The target was an Imm8 family immunity protein from Escherichia, possibly a single domain of it.

Target sequence: MRLVIKFACVADGVNLRLWEPVDRRTIAEFIYLEIGEKGTKRTDGFTIRVATPQGLKKISTDNGIIAARPLVIMDEYNFHELWKWLECIVSSWLC

Starting minibinder sequence: LPKRPAKVVLSASVDDDDGELRVRLFIQDRNGNLHVLSVPVGDAPSAHIERLEADDDDFRATVRTDNGRVLHFRARVTGDEVEYEVVEN

Backbone model:
Amino acid sequence: MRLVIKFACVADGVNLRLWEPVDRRTIAEFIYLEIGEKGTKRTDGFTIRVATPQGLKKISTDNGIIAARPLVIMDEYNFHELWKWLECIVSSWLC
Amino acid sequence: LPKRPAKVVLSASVDDDDGELRVRLFIQDRNGNLHVLSVPVGDAPSAHIERLEADDDDFRATVRTDNGRVLHFRARVTGDEVEYEVVEN
């Protein structure tokens, strides 16, 4: 069984491959993933939050707590680095 | 209590792996949490949003696919929970 990312986007539905932040050093974005077995139509949906240190400083919460599970921190947003990491994680779920 | 407005986005796109059109409803609740409903709609190449209405915490949308299907979405945000349903004509 081989798991693949079948769909990935930011919270407004923009495909992750087409999305670019205004400032790569200041992000805190939800990423939605649909993951399933290659060659099948069934998927499971997962949400992660990707942020930079500067982006985390701009997040406002009711009690000053940032609750994101899982939370991924990057020094600077880079799609290729994020995608490489995502594919590595997804491929390891059955290894 | 400060109120955070709920954000609702509807999108339709084809998945990379199998090419099936899906309609997705994205809801950020008042705590900033993301909820997603993803509905496969088959062989249609695209879909159009004919209506998207928000009334406080109650959201309704109508989507028509290129192959003539009509989907009615409803979502209601209650605190940190989201209830949703989809009805096809």

All structures and effects described here came from computation, not from experiment.

The first mutant carried p.Arg24Ile in the binder's second strand and was far less likely to bind, by the model. Arg24 had rested against target Phe7 and formed a salt bridge with target Glu34, whereas the mutant could not be placed reliably on the target. Isoleucine is short, branched and uncharged, so it probably could not stand in for arginine's long stem and guanidinium tip.

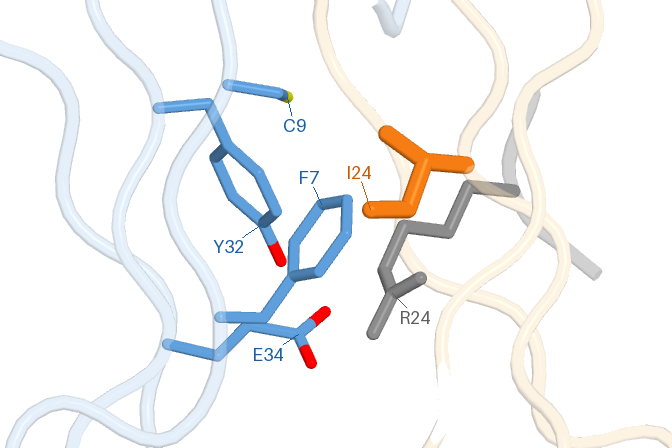
The p.Arg24Ile swap laid onto the earlier pose, with the old side chain in gray, the new one in orange, and target Phe7, Cys9, Tyr32 and Glu34 in blue. Dashes in these pictures mark polar contacts in a single prediction; the text goes by what most predictions agree on, which may be fewer bonds.

At the same position, p.Arg24His was predicted to diminish binding severely. No dependable complex emerged. Histidine can form hydrogen bonds, but it is shorter than arginine and mostly neutral, which may have left it unable to engage target Phe7 and Glu34 together.

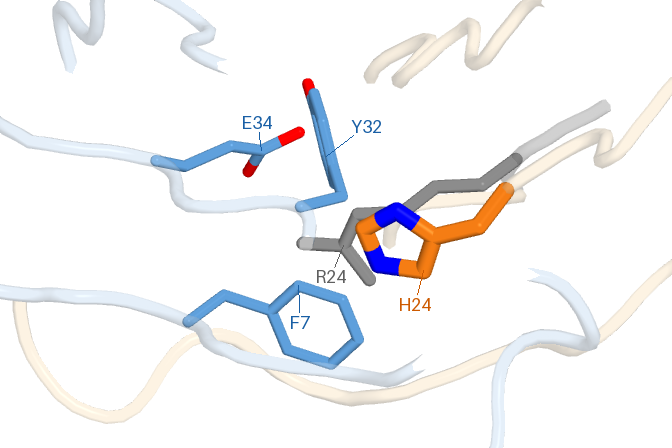
The p.Arg24His swap laid onto the earlier pose, beside target Phe7, Tyr32 and Glu34.

The next mutant combined p.Gly32Tyr and p.Asn33Ile in the third strand, and predicted binding was essentially unchanged. Both original residues had only grazed target Phe30. Their replacements did the same, with Tyr32 also brushing target Arg49 and Asp62. The binder shifted, its Val9 leaving target Asp12 and its Asp17 approaching the like-charged target Glu34. The added bulk apparently found nothing to settle against, and neither swap was kept.

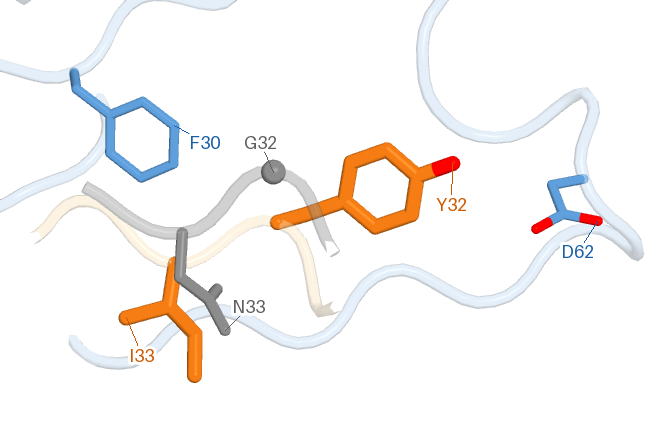
The p.Gly32Tyr and p.Asn33Ile swaps with target Phe30 and Asp62.

Two conservative swaps in the second strand, p.Glu20Asp and p.Arg24Lys, together made binding much less likely in the model. Binder Glu20 had made only glancing contact with target Lys41, so suspicion fell mainly on the loss of Arg24, although the pairing prevented a firm assignment. Both charges were preserved, yet the mutant had no trustworthy position on the target. Lysine's single amine may be a poor substitute for a flat guanidinium group, which can engage both oxygens of a glutamate.

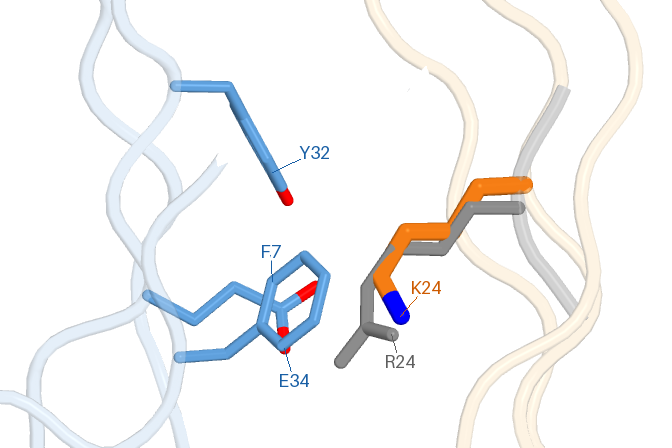
The p.Arg24Lys swap with target Phe7, Tyr32 and Glu34.

In the third strand, p.Val36Met sharply diminished predicted binding. Val36 had lain against the ring of target Tyr32, and with methionine the model found no convincing arrangement of the two proteins. Since both side chains are hydrophobic, shape was the likelier cause. Valine is compact and favors a strand, while the longer, more flexible methionine may not have fitted the space.

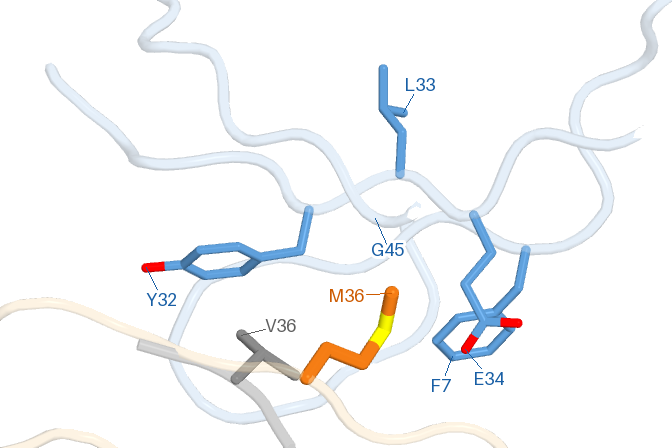
The p.Val36Met swap among target Phe7, Tyr32, Leu33, Glu34 and Gly45.

With p.Arg24Tyr, the binder was far less likely to bind, by the model. A tyrosine ring could in principle stack on target Phe7 and offer its hydroxyl to target Glu34, but no reliable complex supported that idea. A rigid, neutral ring seemed unable to reproduce the way arginine met both residues.

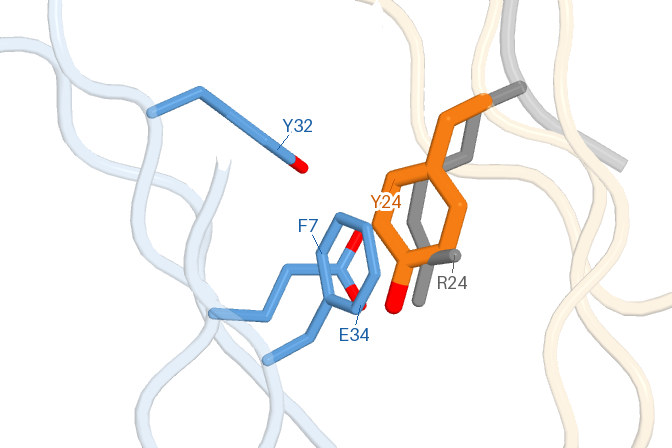
The p.Arg24Tyr swap overlaid on the earlier pose, near target Phe7, Tyr32 and Glu34.

The swap p.Asp15Tyr, in the first strand, was predicted to diminish binding greatly. Asp15 had sat close to target Glu34, so removing its negative charge might have relieved a repulsion. Instead, the binder's placement became uncertain, a result the old contact did not explain. The large ring may have crowded the site, or the aspartate may have helped in a way that was not yet apparent.

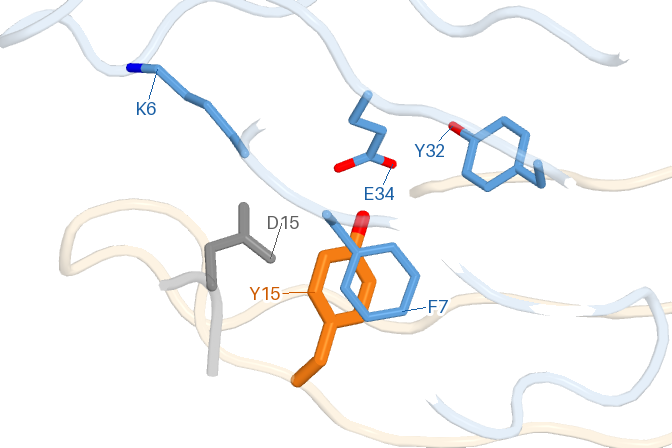
The p.Asp15Tyr swap laid onto the earlier pose, with target Lys6, Phe7, Tyr32 and Glu34.

Next came p.Ser38Leu in the third strand, which left the binder less likely to bind, by the model. Ser38 had formed a hydrogen bond with target Glu34, whereas leucine merely skimmed that residue and target Tyr32. The binder moved, bringing its Arg24 against target Tyr32, but this evidently did not compensate. A small hydroxyl probably suited the neighboring carboxylate better than a hydrocarbon did.

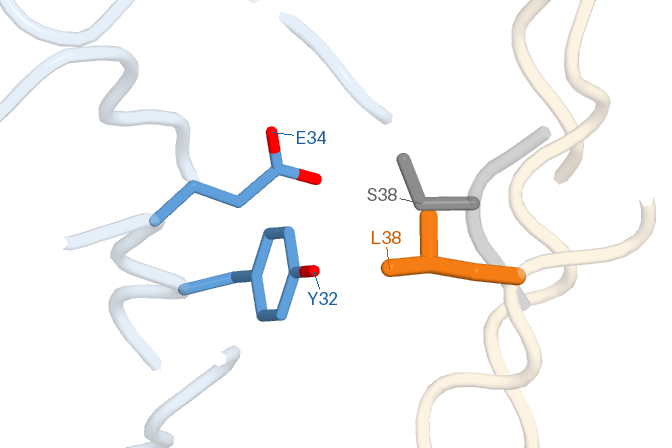
The p.Ser38Leu swap beside target Tyr32 and Glu34.

The second-strand swap p.Arg22Tyr made no appreciable difference to predicted binding. Arg22 had been at the fringe of target Glu34, Lys41 and Thr43, and tyrosine held no lasting contact with the target. Unlike binder Arg24, this arginine appeared to contribute little. The swap was not retained.

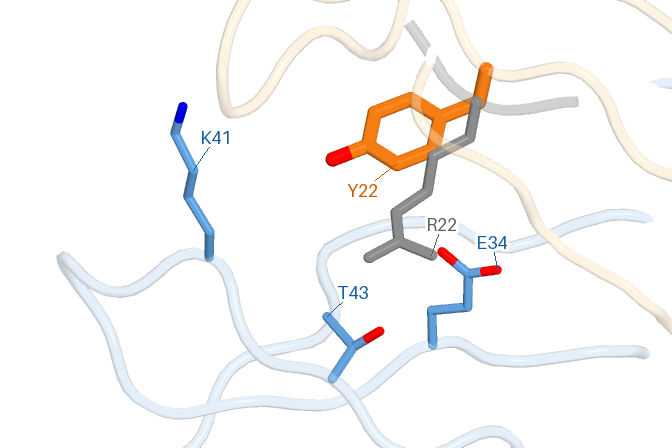
The p.Arg22Tyr swap with target Glu34, Lys41 and Thr43.

The mutant p.Arg24Phe showed a steep fall in predicted binding. The arginine's contacts with target Phe7 and Glu34 gave way to a complex the model could not settle. Phenylalanine offers an aromatic face but no good partner for a carboxylate, again suggesting that hydrophobic contact alone was insufficient here.

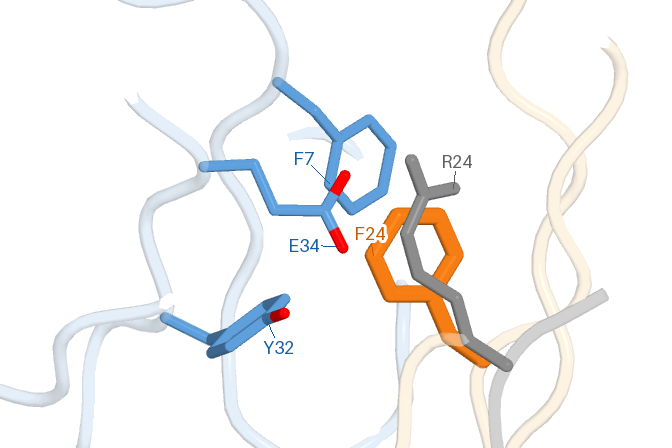
The p.Arg24Phe swap superimposed on the earlier pose, with target Phe7, Tyr32 and Glu34.

Pairing p.Arg22Thr with p.Arg24Trp gave a mutant that the model judged much less likely to bind. It had no well-defined binding position. The two effects could not be separated, but binder position 22 had already tolerated a swap, so losing the hold of Arg24 on target Phe7 and Glu34 was the more plausible cause. The starting sequence remained the best design so far.

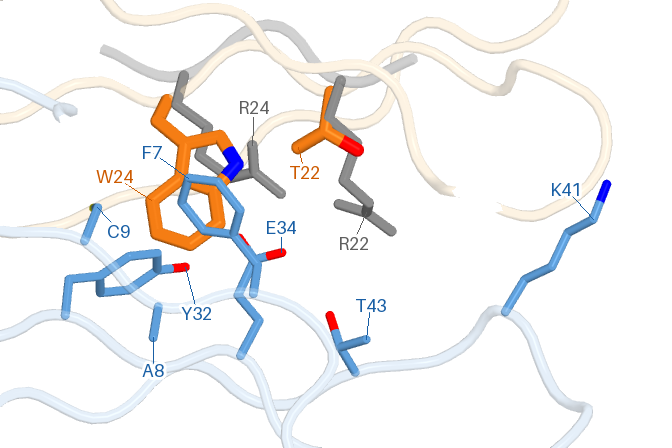
The p.Arg24Trp and p.Arg22Thr swaps laid onto the earlier pose, with target residues including Phe7, Tyr32, Glu34, Lys41 and Thr43.

In the first strand, p.Val9Thr was predicted to boost binding. Val9 had pressed against target Asp12, while threonine made no persistent target contact in the shifted complex. Threonine keeps valine's branched shape but trades a methyl for a hydroxyl, which may be more comfortable near an acidic loop. However, binder Asp17 also moved near the like-charged target Glu34, so the contacts did not fully explain the gain. This mutant became the best design so far.

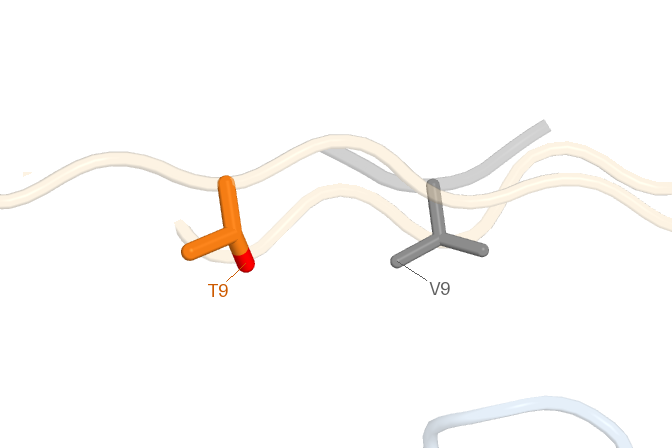
The p.Val9Thr swap, with the old binder laid onto the new pose.

On that background, the third-strand swap p.Leu34Asn made binding far less likely, by the model. Leu34 had nestled against target Ala11, Phe30 and Thr47. Asparagine retained only a light touch on Phe30, and the binder shifted. The two side chains have a similar outline, so placing a polar amide on this largely nonpolar patch was the probable cause.

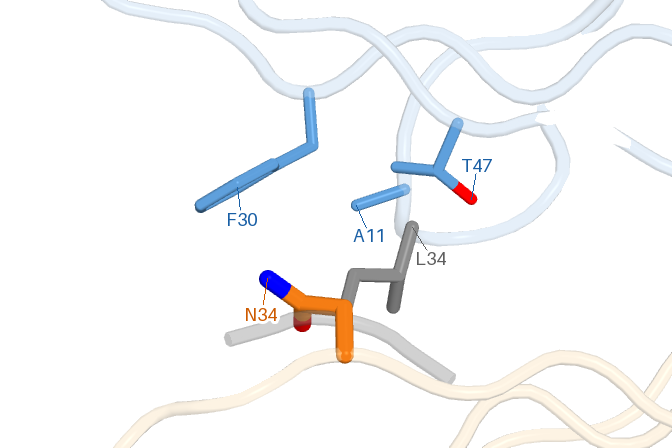
The p.Leu34Asn swap with target Ala11, Phe30 and Thr47.

A mutant bearing p.Arg4Lys in a loop and p.Arg24Gln in the second strand was predicted to diminish binding drastically. Binder Arg4 had only brushed target Ser60 and Asp62, and the mutant could not be positioned with any certainty. Glutamine is polar but lacks the reach and charge that Arg24 had presented to target Glu34. That probably mattered more, though neither swap was tested alone.

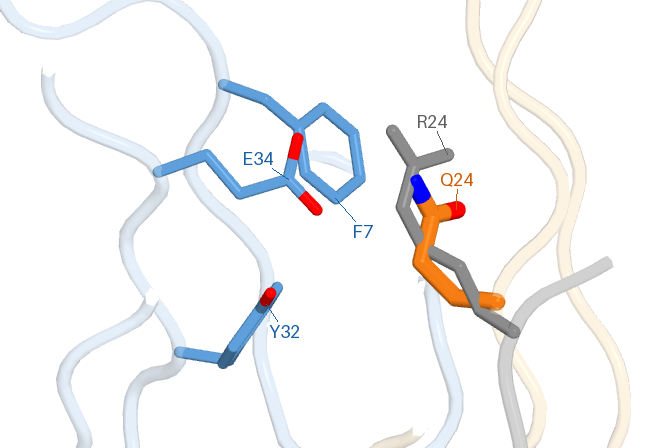
The p.Arg24Gln swap near target Phe7, Tyr32 and Glu34.

The combination of p.Asp18Thr in a loop and p.Glu81Arg in the seventh strand was more likely to bind, by the model. Asp18 had scarcely reached target Lys41, whereas Thr18 lay against both Thr40 and Lys41 of the target. Binder position 81 had no consistent target contact before or after. As the binder repositioned, its Asp15 and Asp17 gained salt bridges to target Lys6, Asp17 moved clear of target Glu34, and its Thr9 met target Asp12. In exchange, binder Phe26 lost target Ala11, and binder Leu34 lost target Thr47. A less acidic loop may have seated better, but both swaps made the binder less negative and neither could be credited alone. Both joined Thr9 in the best design so far.

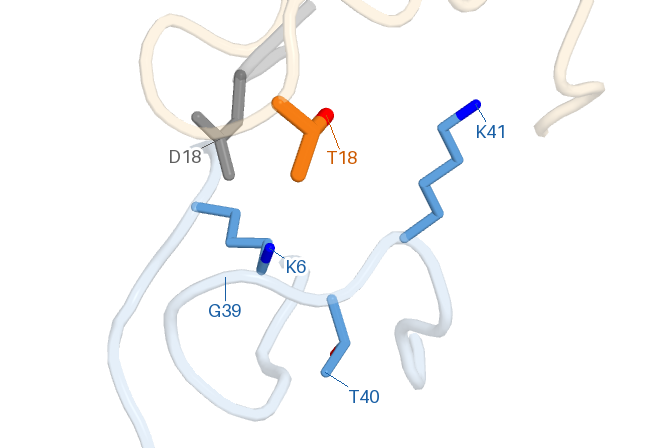
The p.Asp18Thr swap, with the old binder laid onto the new pose beside target Lys6, Gly39, Thr40 and Lys41.

Adding p.Thr18Tyr in that loop and p.Glu20Trp in the second strand left the design about as likely to bind, by the model. Tyr18 kept the contacts with target Thr40 and Lys41 and extended to Gly39, while Trp20 leaned on target Lys41 as Glu20 had. Binder Asp16 gained packing and a backbone hydrogen bond with target Lys6, and binder Asp17 reached target Val4, but the salt bridge from binder Asp15 to Lys6 disappeared. Gains and losses may have cancelled, and the pair was not carried forward.

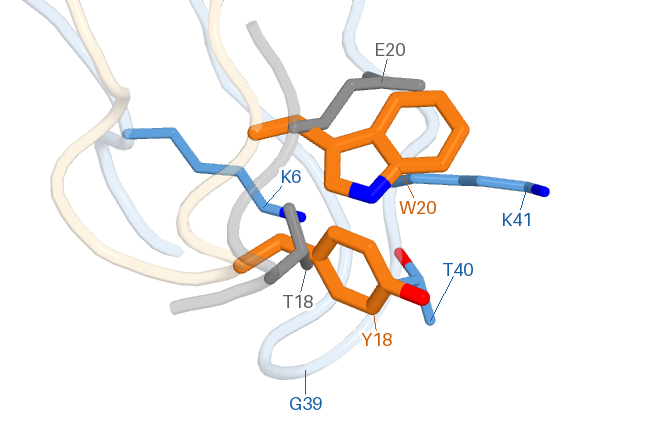
The p.Thr18Tyr and p.Glu20Trp swaps with target Lys6, Gly39, Thr40 and Lys41.

The first-strand swap p.Val8Tyr boosted predicted binding. Neither valine nor tyrosine made sustained contact with the target, so no direct interaction explained the result. Elsewhere, binder Asp17 gained a salt bridge with target Lys38. The tyrosine may have acted indirectly through the binder's own fold, and it was kept.

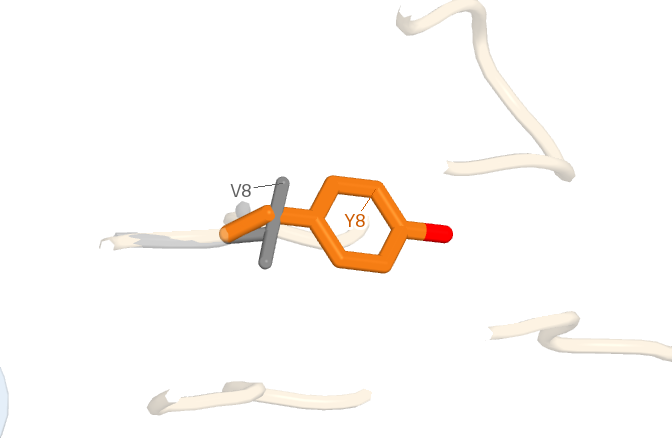
A close-up of the p.Val8Tyr swap in the binder.

That mutant was the best design overall. It carried p.Val8Tyr, p.Val9Thr, p.Asp18Thr and p.Glu81Arg, and by the model it was far more likely to bind than the starting design.

Final sequence: LPKRPAKYTLSASVDDDTGELRVRLFIQDRNGNLHVLSVPVGDAPSAHIERLEADDDDFRATVRTDNGRVLHFRARVTGDRVEYEVVEN

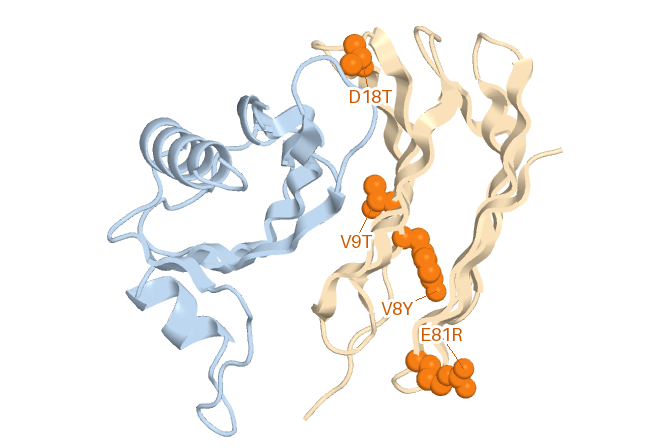
The final complex, with the target in pale blue, the binder in pale orange, and the side chains that differ from the start as orange spheres.

Against this target, the predictions favored a binder that kept its central strand contacts intact. The clearest preference was for arginine at binder position 24, lying on target Phe7 and paired with target Glu34. Every mutant lacking it fared far worse, including the one that combined lysine with another swap. A small hydrogen-bonding serine at binder position 38 suited the same glutamate. Alongside this polar center, the model preferred a compact valine at position 36 against target Tyr32 and a nonpolar leucine at position 34 against target Ala11 and Phe30. Binder Phe26 covered target Cys9, Gly13 and Tyr32, although it was never varied.

Around that center, the predictions favored aspartates at binder positions 15 and 17 facing target Lys6, with Asp17 also reaching target Lys38, and threonine over valine at position 9 near target Asp12. They also favored a neutral residue at position 18 along the target's Gly39 to Lys41 loop, introduced together with binder Arg81, and tyrosine at position 8, outside the direct interface. The changes to avoid, by the model, were replacing Arg24, lengthening Val36, making Leu34 polar, and putting a bulky, more hydrophobic residue at position 15 or 38. Larger side chains at binder positions 18, 20, 32 and 33, or a ring at position 22, brought no predicted benefit.